The binder covers a stretch of beta sheet and its flanking loops on a FLYWCH-type domain-containing protein from Cucujiformia. This surface offers a hydrophobic patch of tyrosine, valine and leucine, with positively charged arginines to one side.

Target sequence: MGAFSPSMFLEGFIHVGAGTKNPKIILDSNEFTINTRQGSRTRWRCTQYFKCKCAATLVTYGRVVNVNRFHNHPPMNPKLSEHYLVQAVTIVRTGKH

Starting design, a 77-residue minibinder: SELRRLAERLRRVMRRIADGARVRARAAQNSSGSIAVQIEIYDPNAAAAGEEGGRDEMRFLFRSLRQMRRFIRDLEQ

Backbone model:
């Protein structure tokens, strides 16, 4: 069974697209766009929501990223352009069924 | 107990990160020493959007009180 360190589950990095209106997050080789944003809370939706009916979402509170659901498709491996910035975050994987 | 004190610290830092939203924390330690902390954030913005019954749930898993203490300290900074 894998040699998981505590930092693999609680500390991580995301790539954040520096768009003006519609920033994106890349996490686990999949891309997310904003679904709703109010106050400190942002809900992000997998870009494969419409085509693949993917239910994967993130909810962010500042540097804390809660990963709620699994993707129903393999990683899409989006290209990382120079416009994506690496941001250190705390990743919580709650995993709802 | 130290578990209760650490769980309260985690609750407070999550409340700060969530702009003062109401936060509840429940912590339990099993016989192997591992710790689970369930954090519930009752965010009016989630409620207004009709999401998740107006709350977010997070489940933090720690292997020990020492790991939990270190994690909370880092998050507080």
């Amino acid at each position: 069974m894998g040699a998981f360190s505590p930092s693999m589950f609680l500390e991580g990095f995301i790539h954040v697209g520096a768009g003006t209106k519609n920033p994106k997050i890349i996490l686990d080789s999949n891309e997310f766009t904003i679904n709703t944003r109010q106050g400190s809370r942002t809900r992000w939706r997998c870009t494969q929501y419409f085509k693949c009916k993917c239910a994967a979402t993130l909810v962010t509170y500042g540097r804390v990223v809660n990963v709620n659901r699994f993707h129903n498709h393999p990683p899409m491996n989006p290209k990382l352009s120079e416009h994506y910035l690496v941001q250190a975050v705390t990743i919580v994987r709650t995993g709802k069924h | 107990s130290e578990l209760r004190r650490l769980a309260e610290r985690l609750r407070r830092v999550m409340r700060r990160i969530a702009d003062g939203a109401r936060v509840r924390a429940r912590a339990a330690q099993n016989s192997s020493g591992s710790i689970a902390v369930q954090i519930e954030i009752y965010d009016p913005n989630a409620a207004a959007a009709g999401e998740e019954g107006g709350r977010d749930e997070m489940r933090f898993l720690f292997r020990s009180l020492r790991q939990m203490r270190r994690f909370i300290r880092d998050l507080e900074q």

The binder's third strand makes backbone hydrogen bonds to target N66 and T94, while its first helix rests on target Y61 and V64. Every structure here is computed, and every verdict on binding is a prediction rather than a measurement. Each mutant is built from, and compared with, the best design so far, called the parent.

A46->E replaces an alanine in the binder's second helix that lies against target R41. This variant is predicted to show stronger binding than the parent. The pose shifts, and the glutamate forms salt bridges with target R41 and R43 and a hydrogen bond to target T36. An acid seems well matched to this basic patch, and the mutant becomes the parent.

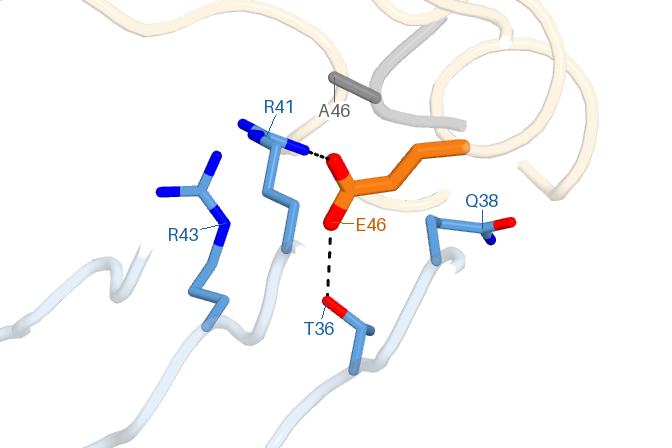
A46->E beside target T36, Q38, R41 and R43, with the old side chain gray, the new one orange and target residues blue. Here and below, any dashes link polar atoms that lie close in one sampled model; some don't hold up in repeat predictions, and the text doesn't count them.

D43->W and E51->R remove two binder loop acids, the first grazing target Q38 and R41, the second target T36. The mutant is expected to bind far less avidly than the parent. No reliable pose emerges. Losing negative charge near the arginines is a plausible cause, though the replacements cannot be judged separately.

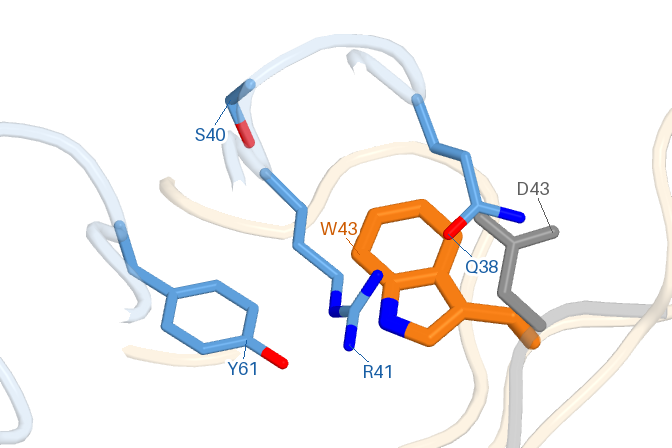
D43->W with target Q38, S40, R41 and Y61.

M58->R changes a third-strand methionine nestled against target Y61, N66 and V92, and R63->L changes a binder loop residue with no lasting contact. The prediction is a much poorer binder than the parent. It cannot be placed with confidence, perhaps because a charge now intrudes on the hydrophobic patch, although either replacement could be responsible.

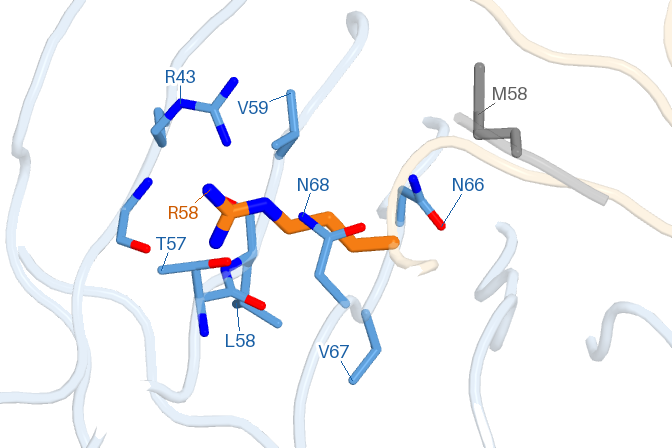
M58->R laid onto the parent's pose, near target T57, V59, N66 and N68.

R59->L replaces a third-strand arginine that leans on target T94 and hydrogen-bonds to it through the backbone. The variant is predicted to show weaker binding than the parent. Leucine only brushes target F9, V92 and T94, and the backbone bond is gone. The arginine side chain may help keep the strand aligned for that bond.

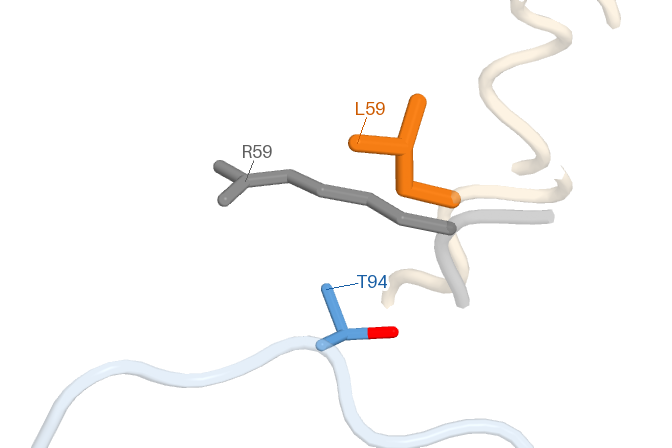
R59->L beside target T94.

R24->S and E40->D, in the binder's first and second strands, alter residues with no consistent hold on the target. This mutant is expected to bind more avidly than the parent. Neither new residue engages the target either. Elsewhere, binder E52 settles against target R43 and binder E57 loses a backbone bond to target T94, but the contacts do not clearly explain the gain. Both replacements are carried forward.

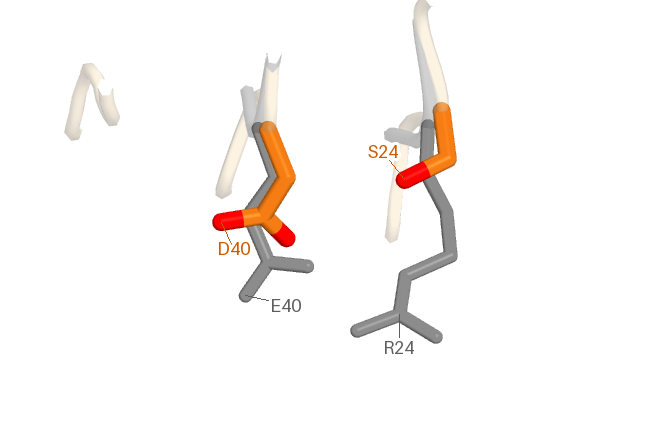
R24->S and E40->D, with no target residue near enough to draw.

E46->V, R63->K and F71->T come together. Binder E46 engages target T36, R41 and R43, binder R63 skims target S5 and S7, and F71 in the binder's third helix rests on target T90. The combination is modelled as a far poorer binder than the parent. It yields no dependable pose. Valine cannot make the glutamate's salt bridges, which may be part of the cause.

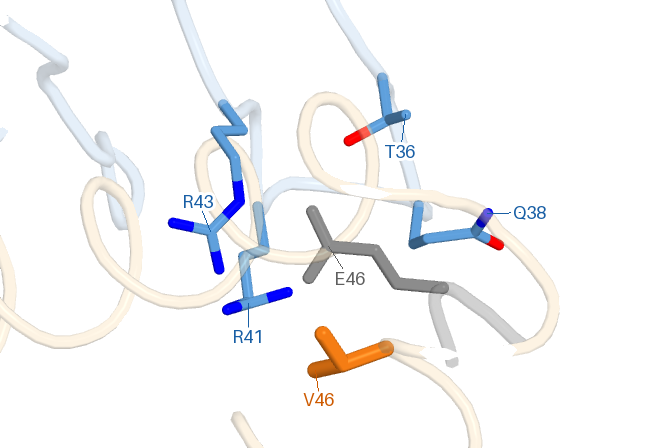
E46->V laid onto the parent's pose, with target T36, Q38, R41 and R43.

E46->K reverses the charge of that same bridging glutamate, E52->R does likewise for a loop residue touching target R43, and D74->E lengthens a third-helix acid with a backbone bond to target R63. Predicted binding is weaker than the parent's. In a shifted pose, binder K46 sits against the like charge of target R41, and binder R52 has no stable partner. Binder E74 keeps the backbone bond but lies near another acid, target E11. Lost salt bridges and repulsion could both contribute.

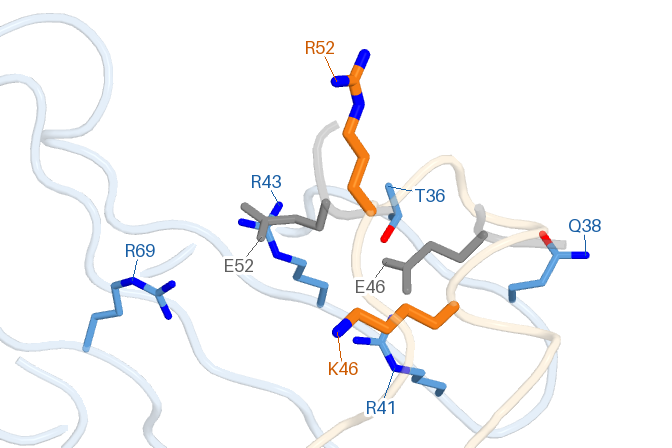
E46->K and E52->R with target T36, Q38, R41, R43 and R69.

R59->L returns on the current parent, where the arginine touches target T94 and bonds to it through both backbone and side chain. The mutant is expected to bind less avidly than the parent. Leucine makes only glancing contact with target V92 and T94. Binder A36 and L61 now reach target F4, apparently too little to offset the missing hydrogen bonds.

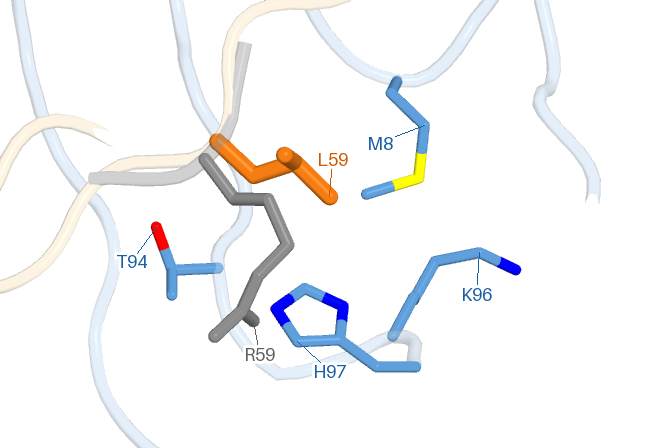
R59->L with target M8, T94, K96 and H97.

S24->T, E46->L and R59->E change, respectively, a binder residue clear of the interface, the glutamate bridging target R41 and R43, and the arginine on target T94. This is predicted to be a poorer binder than the parent. The pose moves, with binder T24 still out of contact, the leucine lying on target Q38 and R41, and the new glutamate scarcely reaching target V92 and R93. Polar links vanish at both sites, and either loss might explain the decline.

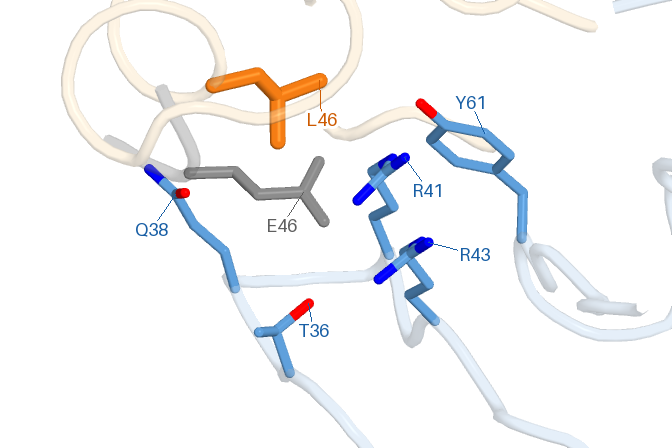
E46->L with target T36, Q38, R41, R43 and Y61.

D74->N neutralizes the binder aspartate that has a backbone bond to target R63. The variant is expected to show binding on par with the parent, which stays in place. Asparagine preserves the bond, suggesting that the charge matters little in this pose.

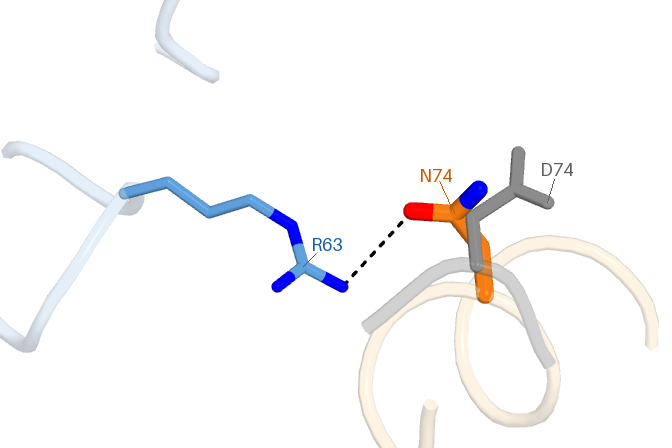
D74->N beside target R63.

F71->T, now on its own, shrinks the binder phenylalanine resting on target T90. The mutant is predicted to bind far less avidly than the parent. With no trustworthy pose to inspect, one can only infer that this parent relies on the large ring, either for contact or to support its third helix.

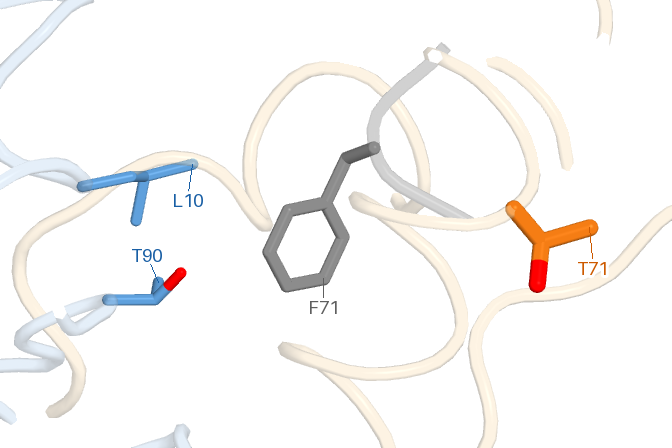
F71->T laid onto the parent's pose, with target L10 and T90.

I17->K puts a charge in the binder's first helix, where isoleucine presses on target Y61. The computed result is a poorer binder than the parent. Lysine still touches the tyrosine and adds a backbone bond to target S40, so the contacts alone do not explain the drop. A branched hydrocarbon may simply suit this hydrophobic spot better.

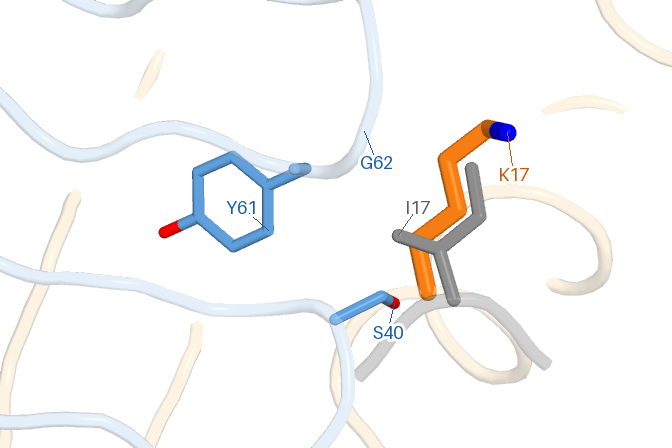
I17->K with target S40, Y61 and G62.

E51->K flips the charge of a binder loop residue only loosely in touch with target N35, R45 and Y49. This variant is predicted to show much weaker binding than the parent. The lysine just grazes target T36, while binder E46 and E52 no longer nestle against target R43. A positive charge probably unsettles the acidic loop's approach to the arginines, so even a peripheral residue can matter.

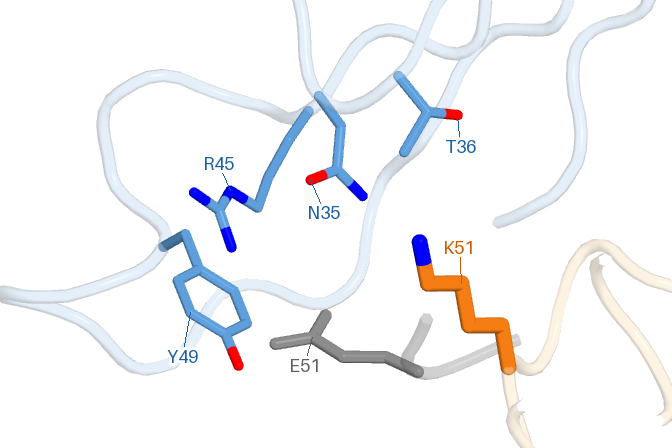
E51->K with target N35, T36, R45 and Y49.

E46->A restores the starting alanine in place of the glutamate that holds target T36, R41 and R43. The mutant is expected to bind much less avidly than the parent. Alanine hardly reaches target Q38 and R41, the pose shifts, and binder D43 also loses its salt bridge to target R41. This single replacement is good evidence that the glutamate anchors the parent's arrangement.

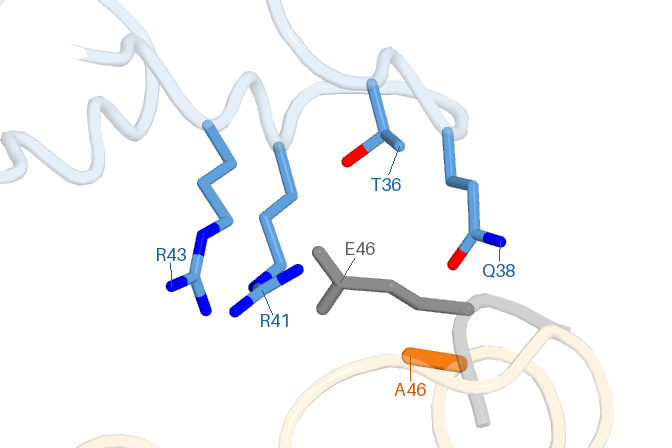
E46->A with target T36, Q38, R41 and R43.

D43->Q, E52->Y and G54->Q all fall in binder loops. The aspartate touches target Q38 and pairs with target R41, the glutamate lies on target R43, and the glycine brushes target R41. Together they are predicted to give a far poorer binder than the parent. In the altered pose, binder Q43 hydrogen-bonds to target Y61, the new tyrosine finds no regular partner, and binder Q54 stays marginal. Less negative charge may again be at fault, as may the loss of glycine's flexibility.

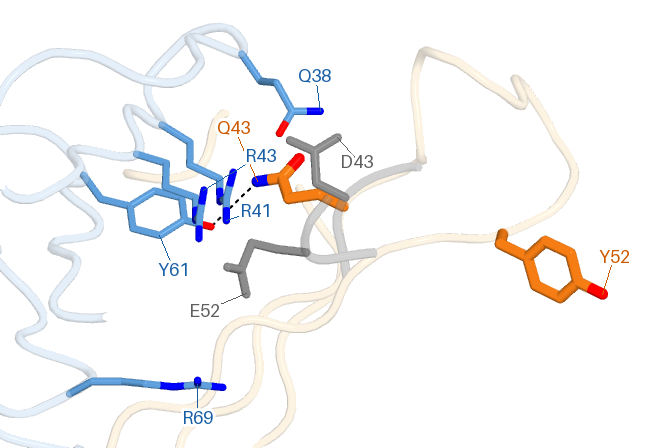
D43->Q and E52->Y with target Q38, R41, R43, Y61 and R69.

I17->E, D43->A and E46->H replace the binder isoleucine on target Y61 and two acids paired with target R41. Modelled binding is far weaker than the parent's. The binder shifts, and its E17 gains a backbone bond to target S40 but leaves the tyrosine. The alanine loses contact, and the histidine merely rests on target R41. Giving up hydrophobic contact and salt bridges together probably accounts for the fall.

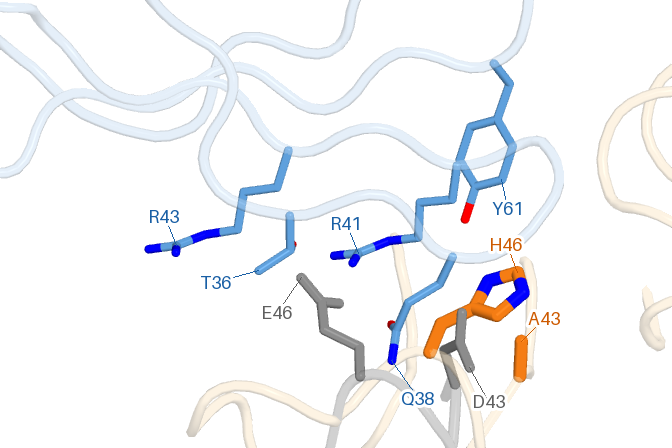
E46->H and D43->A with target T36, Q38, R41, R43 and Y61.

N45->K, L61->E and F71->T span the binder's second helix, third strand and third helix. The asparagine skims target Q38, the leucine skims target S7, and the phenylalanine sits on target T90. This mutant is expected to bind more avidly than the parent, and all three replacements are kept. Binder E61 hydrogen-bonds to target S7 and forms a salt bridge with target K96, binder T71 meets target L10, and binder K45 has no persistent contact. The pose shifts, bringing binder D56 into a salt bridge with target R41. The new polar links may favor an arrangement that tolerates the threonine, so costly by itself, but no mutant isolates their role.

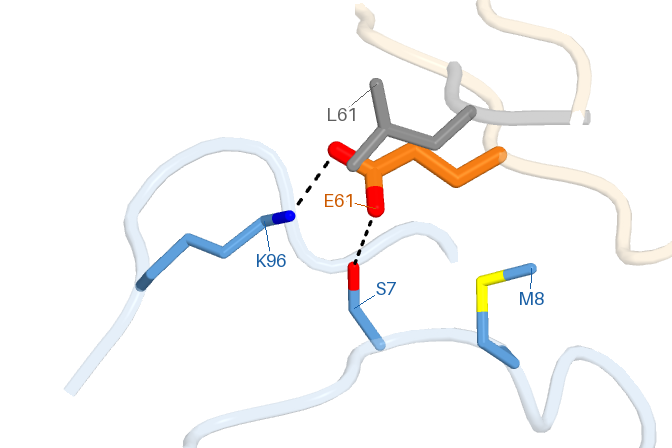
L61->E with target S7, M8 and K96.

That mutant is the best design overall, carrying R24->S, E40->D, N45->K, A46->E, L61->E and F71->T. Its interface is modelled with confidence, and it is predicted to bind far better than the starting design.

Final sequence: SELRRLAERLRRVMRRIADGARVSARAAQNSSGSIAVQIDIYDPKEAAAGEEGGRDEMRFEFRSLRQMRRTIRDLEQ

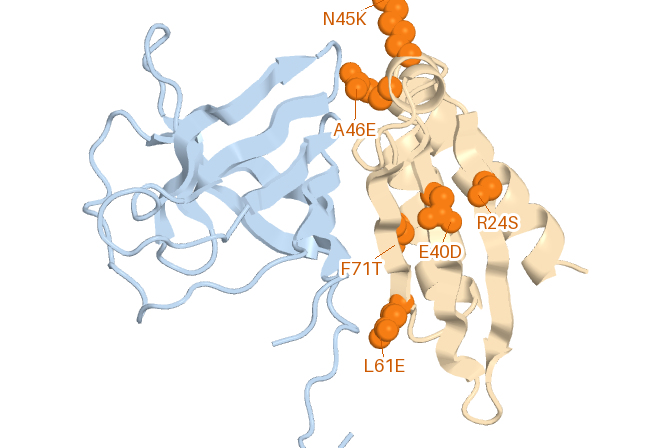
The whole final complex, with the target pale blue, the binder pale orange and side chains that differ from the start as orange spheres.

The predictions favor a binder that covers the hydrophobic patch with nonpolar side chains: binder M14, I17, A18, I41 and L75 around target Y61 and V64, binder M58 and F60 on target V92, and binder F62 on target L10. They also favor a third strand bonded to target N66 and T94, with arginine preferred to leucine at binder position 59. Mutants that put a charge at binder position 17 or 58 all fare worse.

Around that core, the predictions favor acids facing the target's basic residues, such as binder D56 with target R41 and binder E61 with target K96. Glutamates at binder positions 46 and 51 have support from single replacements, although neither is a steady contact in the final pose. The things to avoid are stripping acids from the stretch of binder between positions 43 and 52, and shrinking binder F71 without accompanying changes.